The target is a diguanylate cyclase from Nitratiruptor, possibly a single domain of it.

Target sequence: MGYIYPIIKEKIKEEVRKFECISKRYELPFCLMLIAFDGSEDISQIIVSNTRCADRFAKIDDHYYSLLFFANRPDSHAKVANKILYALEKLYPNSKISIGVACKHNIDADDIISKAIQNVLEAQNSSLNTIVE

Starting binder sequence: MKITKEELKEKARKVVKKAKKEGLDEEEYYIEMNKLRYEVAKKNAKMSKEEFKEIIQEVIKEYNQ

Modelled complex:
Amino acid sequence: MGYIYPIIKEKIKEEVRKFECISKRYELPFCLMLIAFDGSEDISQIIVSNTRCADRFAKIDDHYYSLLFFANRPDSHAKVANKILYALEKLYPNSKISIGVACKHNIDADDIISKAIQNVLEAQNSSLNTIVE
Amino acid sequence: MKITKEELKEKARKVVKKAKKEGLDEEEYYIEMNKLRYEVAKKNAKMSKEEFKEIIQEVIKEYNQ
């Protein structure tokens, strides 16, 4: 569980830094979403087809995926996360899907990556498919 | 404290009633039900997908009758 922290962080830290810069300059909140999937299928295309042009997707490994997106409305992150979860549950009803979201406007701490990782790990700890934020 | 089946049914009744009263579409209903999933996951991490589905189906059935 703890071993995935440095792998995720290293893969996405530059894109998170870019989003932080844009967010600060334009006062535009953003979110980091981590998606854990226990199946062997590559779900990248399913995630990307449910995203917008400005969103930034990354496949971390066979079981973890990330999405960065700007969220200028209070419910934007919930809509994005639920759209992706719905699509995945429809295609993979027997798979374990866990989503962790951290949004800059909701967090006092500076480390959005650590919070998103904490949240996806919490989601993985349940038998139900959940979104933790 | 773990959530009981009856406590889950009561919370699910509130979601179903809200959905009807406010005319929630499929996406809005899914979002409300996922808030309930999260609450259950926090209180009873071992509840299976099948058990959760069965309880929700019971509530939907009783509401439609």

Every structure and binding outcome described here came from computation, and none from experiment.

Step 1 combined three binder mutations: R to Y at position 37 and A to Q at position 41, both in helix 2, and K to H at position 49 in helix 3. On the target, R37 had formed a salt bridge with E89 and a hydrogen bond to the N129 backbone, A41 had grazed S126, L128 and T130, and K49 had hydrogen bonded to N129 and the S95 backbone. Bearing these substitutions, the binder was predicted to bind much less strongly than the starting design, which remained the incumbent. The variant could not be placed reliably on the target. Losing the salt bridge may have mattered, but no single mutation could be blamed.

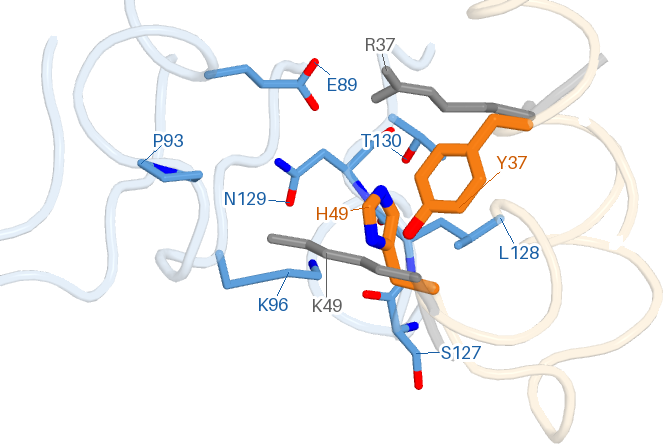
K to H at position 49 and R to Y at position 37, overlaid on the earlier pose near target E89, L128 and N129, with old side chains gray, new ones orange and target residues blue. Throughout, dashed lines are the polar contacts of just the one model drawn; the discussion ignores those that don't recur across predictions.

In step 2, the binder was changed by E to H at position 26, in helix 2, and F to T at position 52, in helix 3. E26 had rested against target Y86 and hydrogen bonded to it, while F52 had leaned on target L128. What followed for predicted binding was severe impairment. No dependable pose emerged, though a small threonine would probably cover a leucine less well than a phenyl ring, and histidine lacks glutamate's negative charge.

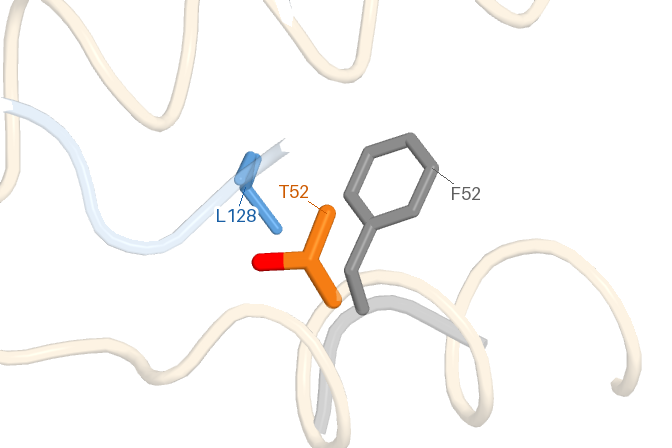
F to T at position 52, overlaid on the earlier pose beside target L128.

Step 3 made R to H at position 37, A to F at loop position 45, and F to M at position 52. R37 had held target E89 and N129, the A45 backbone had hydrogen bonded to target S127, and F52 had met target L128. Once these mutations were introduced, the design became a far weaker binder in the prediction and was dropped. Its placement was again uncertain. Histidine, short and mostly neutral, seemed a poor substitute for arginine, although either other mutation could have contributed.

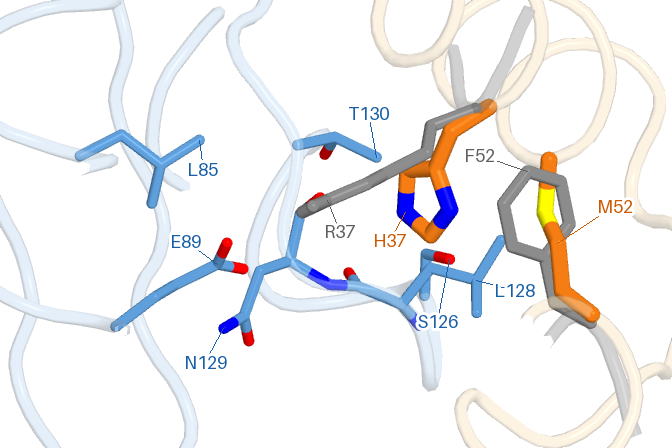
R to H at position 37 and F to M at position 52, overlaid on the earlier pose near target E89, L128 and N129.

Step 4 paired I to L at position 31, in helix 2, with A to G at position 41. I31 had lain against target N82, and A41 had sat at the edge of target L128 and its neighbors. In terms of computed binding, the pair was a step backward from the incumbent. With no trustworthy pose, the cause stayed open, though glycine does tend to destabilize a helix.

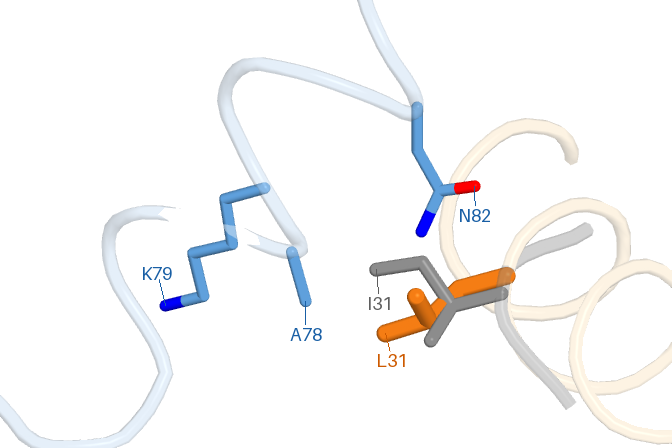
I to L at position 31, near target A78, K79 and N82.

Step 5 introduced E to D at position 26, Y to D at position 30 and R to K at position 37, all in helix 2. E26 had engaged target Y86, and R37 target E89 and N129. Y30 had nestled among target N82, L85 and Y86, hydrogen bonding to E89 and the Y86 backbone. With the incumbent as the baseline, these mutations lowered predicted affinity sharply. The complex could not be modelled with confidence. Plausibly, the shorter side chains fell short of their partners, and D30 brought a negative charge near the target's E89.

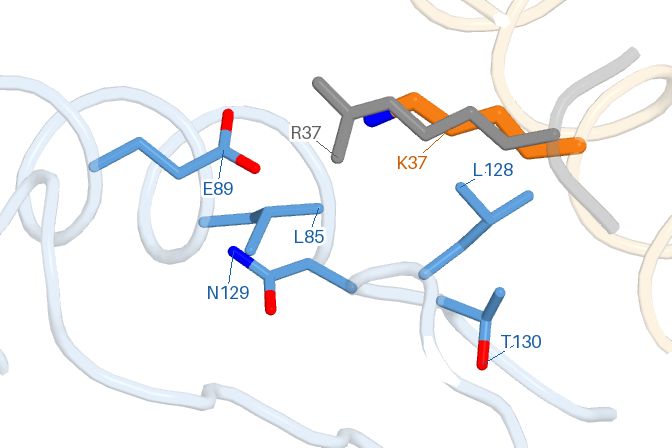
R to K at position 37, near target E89, L128 and N129.

Step 6 tested I to V at position 31, where isoleucine had touched target N82. Bearing this substitution, the binder was expected to bind with essentially unchanged strength, so the incumbent stood. V31 still met N82, suggesting that isoleucine's extra carbon added little.

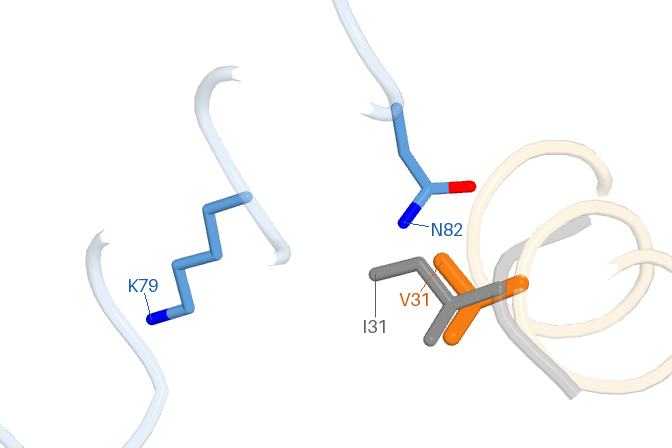
I to V at position 31, beside target K79 and N82.

In step 7, the binder was changed by E to F at position 27, in helix 2, where glutamate had only brushed target K79. What followed was a large enhancement of predicted binding, and the variant became the incumbent. F27 settled against N82, K83 and Y86 on the target helix, and binder R37 gained contact with target L128. The ring probably buried surface that glutamate had left exposed, since both a tyrosine ring and the hydrocarbon stem of a lysine suit an aromatic neighbor.

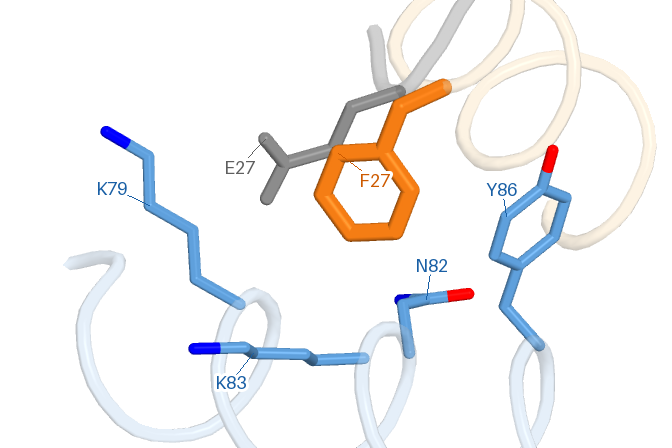
E to F at position 27, among target K79, N82, K83 and Y86.

Step 8 made Y to W at position 30. In the incumbent, Y30 had pressed against target L85 and Y86 and hydrogen bonded to E89 and the Y86 backbone. Once tryptophan was introduced, the design became a much weaker binder by computation and was set aside. W30 touched target N82, L85 and Y86 but made neither hydrogen bond. Although binder Y38 and A41 gained contacts, F27 and N34 lost their hold on target N82, and R37 lost its bond to target N129. The bulkier ring, lacking a hydroxyl, had apparently shifted the whole helix.

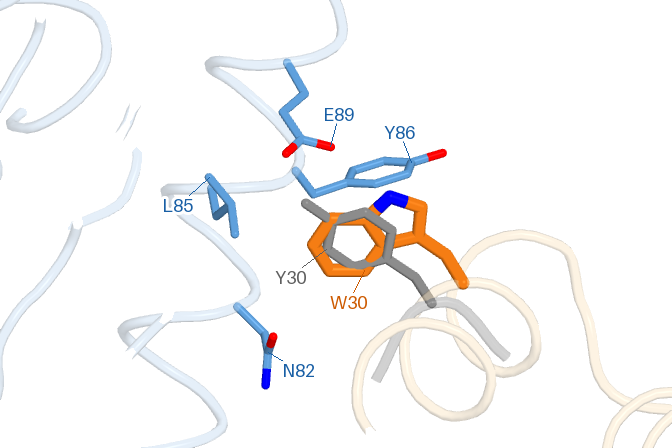
Y to W at position 30, among target N82, L85, Y86 and E89.

Step 9 brought E to M at position 26, I to M at position 31 and N to R at position 34, all in helix 2. E26 had hydrogen bonded to target Y86, I31 had touched target N82, and N34 had hydrogen bonded to that same asparagine. In terms of predicted binding, this was a long step backward from the incumbent. M31 and R34 both retained N82, and R34 also reached target L85 and I131, but M26 scarcely met Y86. That lost interaction, or crowding by arginine, may have outweighed the added contacts.

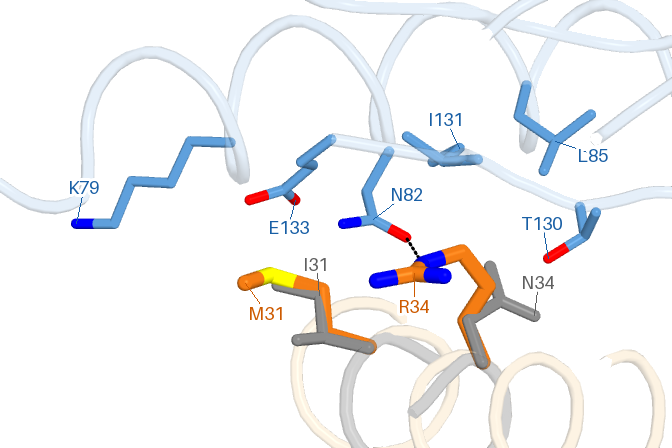
N to R at position 34 and I to M at position 31, near target N82, L85 and I131.

Step 10 tried K to E at loop position 46, where lysine had skimmed target S127. With the incumbent as the baseline, the mutation kept computed affinity about level and was not retained. E46 was equally peripheral, while binder A45 traded one hydrogen bond to S127 for contact with target S126. Charge seemed to matter little here.

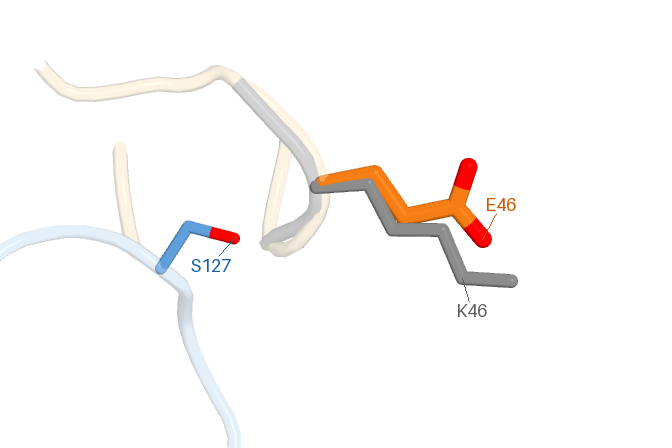
K to E at position 46, beside target S127.

Step 11 made F to I at position 27, whose ring had covered target N82, K83 and Y86. Bearing isoleucine, the binder was predicted to bind far less strongly than the incumbent. I27 reached only Y86, and a new contact between binder A41 and target L128 did not compensate. Hydrophobicity alone appeared insufficient without the reach of a broad, flat ring.

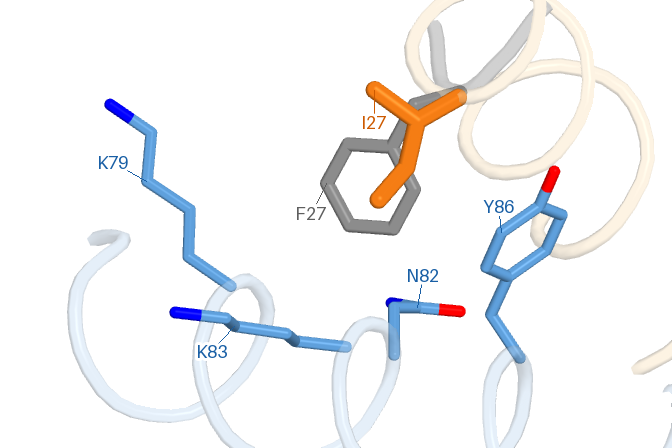
F to I at position 27, among target K79, N82, K83 and Y86.

In step 12, the binder was changed by Y to S at position 30, where tyrosine had engaged target L85, Y86 and E89. What followed for modelled binding was heavy impairment, and the incumbent stayed. S30 kept only contact with Y86. Taken with step 8, this suggested that the site needed both a ring and a hydroxyl, with the ring holding the hydroxyl out toward E89.

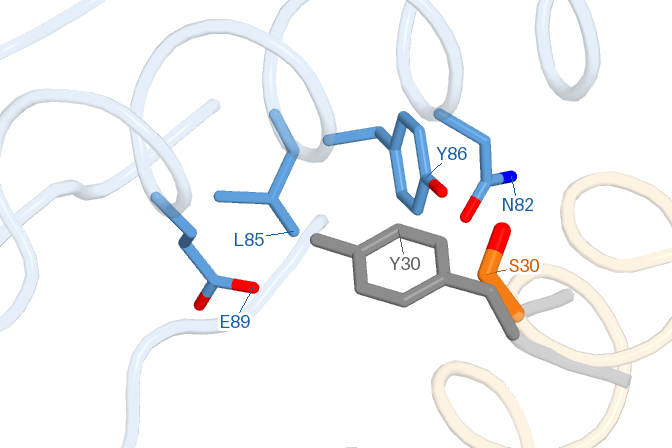
Y to S at position 30, among target N82, L85, Y86 and E89.

Step 13 combined A to P at position 45 and S to P at position 48, both in the loop, with K to M at position 49. The A45 backbone had bonded to target S127, S48 had grazed target S127 and L128, and K49 had hydrogen bonded to target S95 and N129. Once these were introduced, the design became a tighter binder in the prediction and took over as incumbent. P45 preserved the backbone bonds, P48 stayed marginal, and M49 exchanged lysine's hydrogen bonds for contact with L128. Binder A41 also closed on L128, and binder E26 gained a salt bridge with target K90. A stiffer loop and better burial of L128 were both plausible reasons, and the step did not separate them.

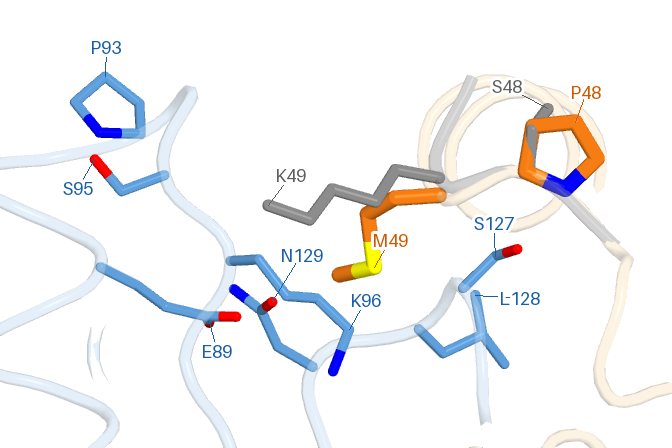
K to M at position 49 and S to P at position 48, near target S95, S127, L128 and N129.

Step 14 reversed an earlier mutation with F to E at position 27, where the ring still lay across target N82, K83 and Y86. In terms of computed binding, this was a retreat from the incumbent. E27 only brushed K83, supporting the inference that this patch favored aromatic cover over an opposite charge.

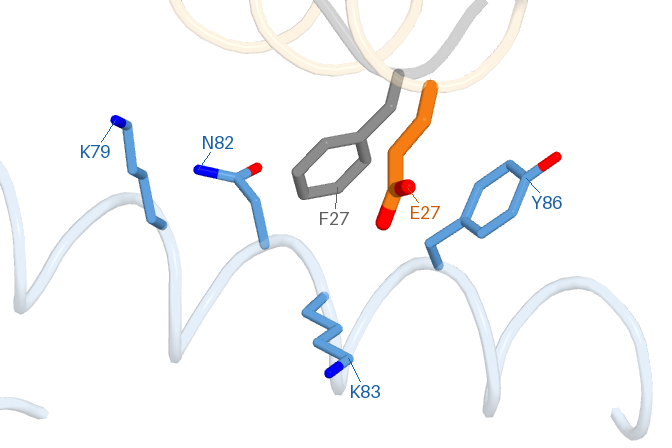
F to E at position 27, among target K79, N82, K83 and Y86.

Step 15 joined F to E at position 27 with P to A at position 45 and M to R at position 49. On the target, F27 had covered the patch around Y86, P45 had bonded to S127, and M49 had touched L128. With the incumbent as the baseline, the set lowered predicted affinity greatly. E27 made no lasting contact, and A45 kept the backbone bonds. R49 touched target K96 and L128 and hydrogen bonded to S95 and N129, while binder K46 bonded to the target's N125 backbone. However, binder E26, Y38 and A41 lost their respective contacts with K90, I131 and L128. Since the drop exceeded that of step 14, the mutations at 45 or 49 probably added to it.

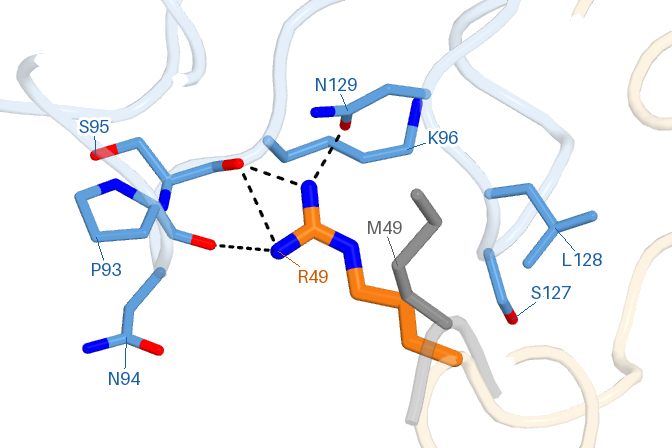
M to R at position 49, near target S95, K96, L128 and N129.

Step 16 paired Y to I at position 38, in helix 2, with I to V at position 60, in helix 3. Y38 had rested on target I131 and V132, whereas I60 had no persistent target contact. Bearing both substitutions, the binder was predicted to bind more strongly and became the incumbent. I38 kept only I131, and V60 stayed clear of the target. The contacts did not explain the gain, and neither mutation was tested alone.

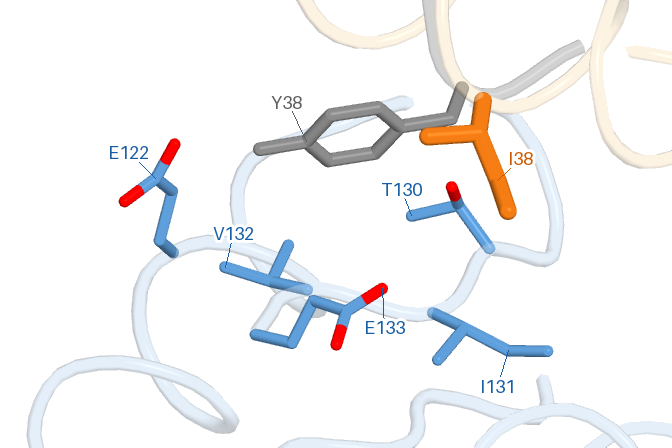
Y to I at position 38, near target T130, I131 and V132.

In step 17, the binder was changed by A to V at position 41, where alanine had fitted against target L128 and T130. What followed for predicted binding was marked impairment, so the mutation was discarded. V41 additionally touched target S126, and binder K46 bonded to the N125 backbone, but binder P45 lost S126. The branched side chain had probably crowded a space suited to a methyl group.

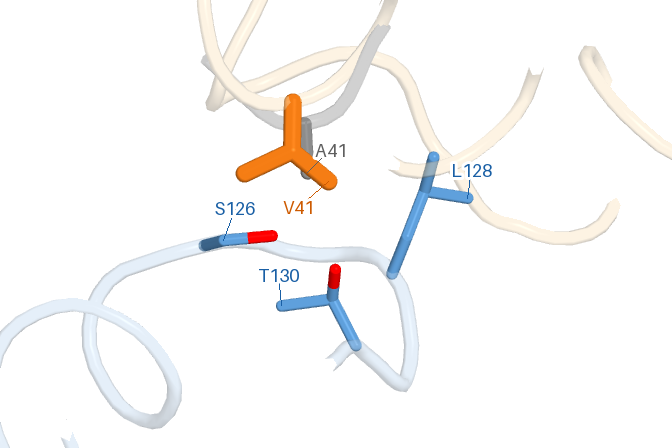
A to V at position 41, among target S126, L128 and T130.

The best design was the incumbent from step 16, which carried F27, I38, P45, P48, M49 and V60. It had a confidently modelled interface and was predicted to bind far better than the start.

Final binder sequence: MKITKEELKEKARKVVKKAKKEGLDEFEYYIEMNKLRIEVAKKNPKMPMEEFKEIIQEVVKEYNQ

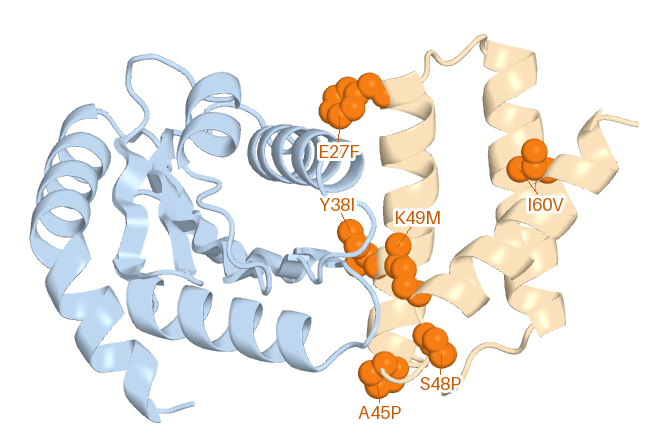
The whole final complex, with the target pale blue, the binder pale orange and side chains that differ from the start as orange spheres.

The predictions favored a binder that gripped two regions of the target. Along the target helix from N82 to K90, the clearest preferences were phenylalanine at binder position 27 and tyrosine at 30, the latter combining nonpolar contact with a hydrogen bond to E89. Either isoleucine or valine served at 31. Binder E26, N34 and R37 supplied polar links to Y86 and K90, to N82, and to E89 and N129 respectively, though none was mutated alone.

Around the target loop, the favored design surrounded L128 with the nonpolar side chains of binder V40, A41, M49 and F52, bonded the P45 backbone to S127, and set I38 against the neighboring I131. The predictions argued against replacing either ring at 27 or 30, enlarging A41, or assuming that more contacts meant tighter binding.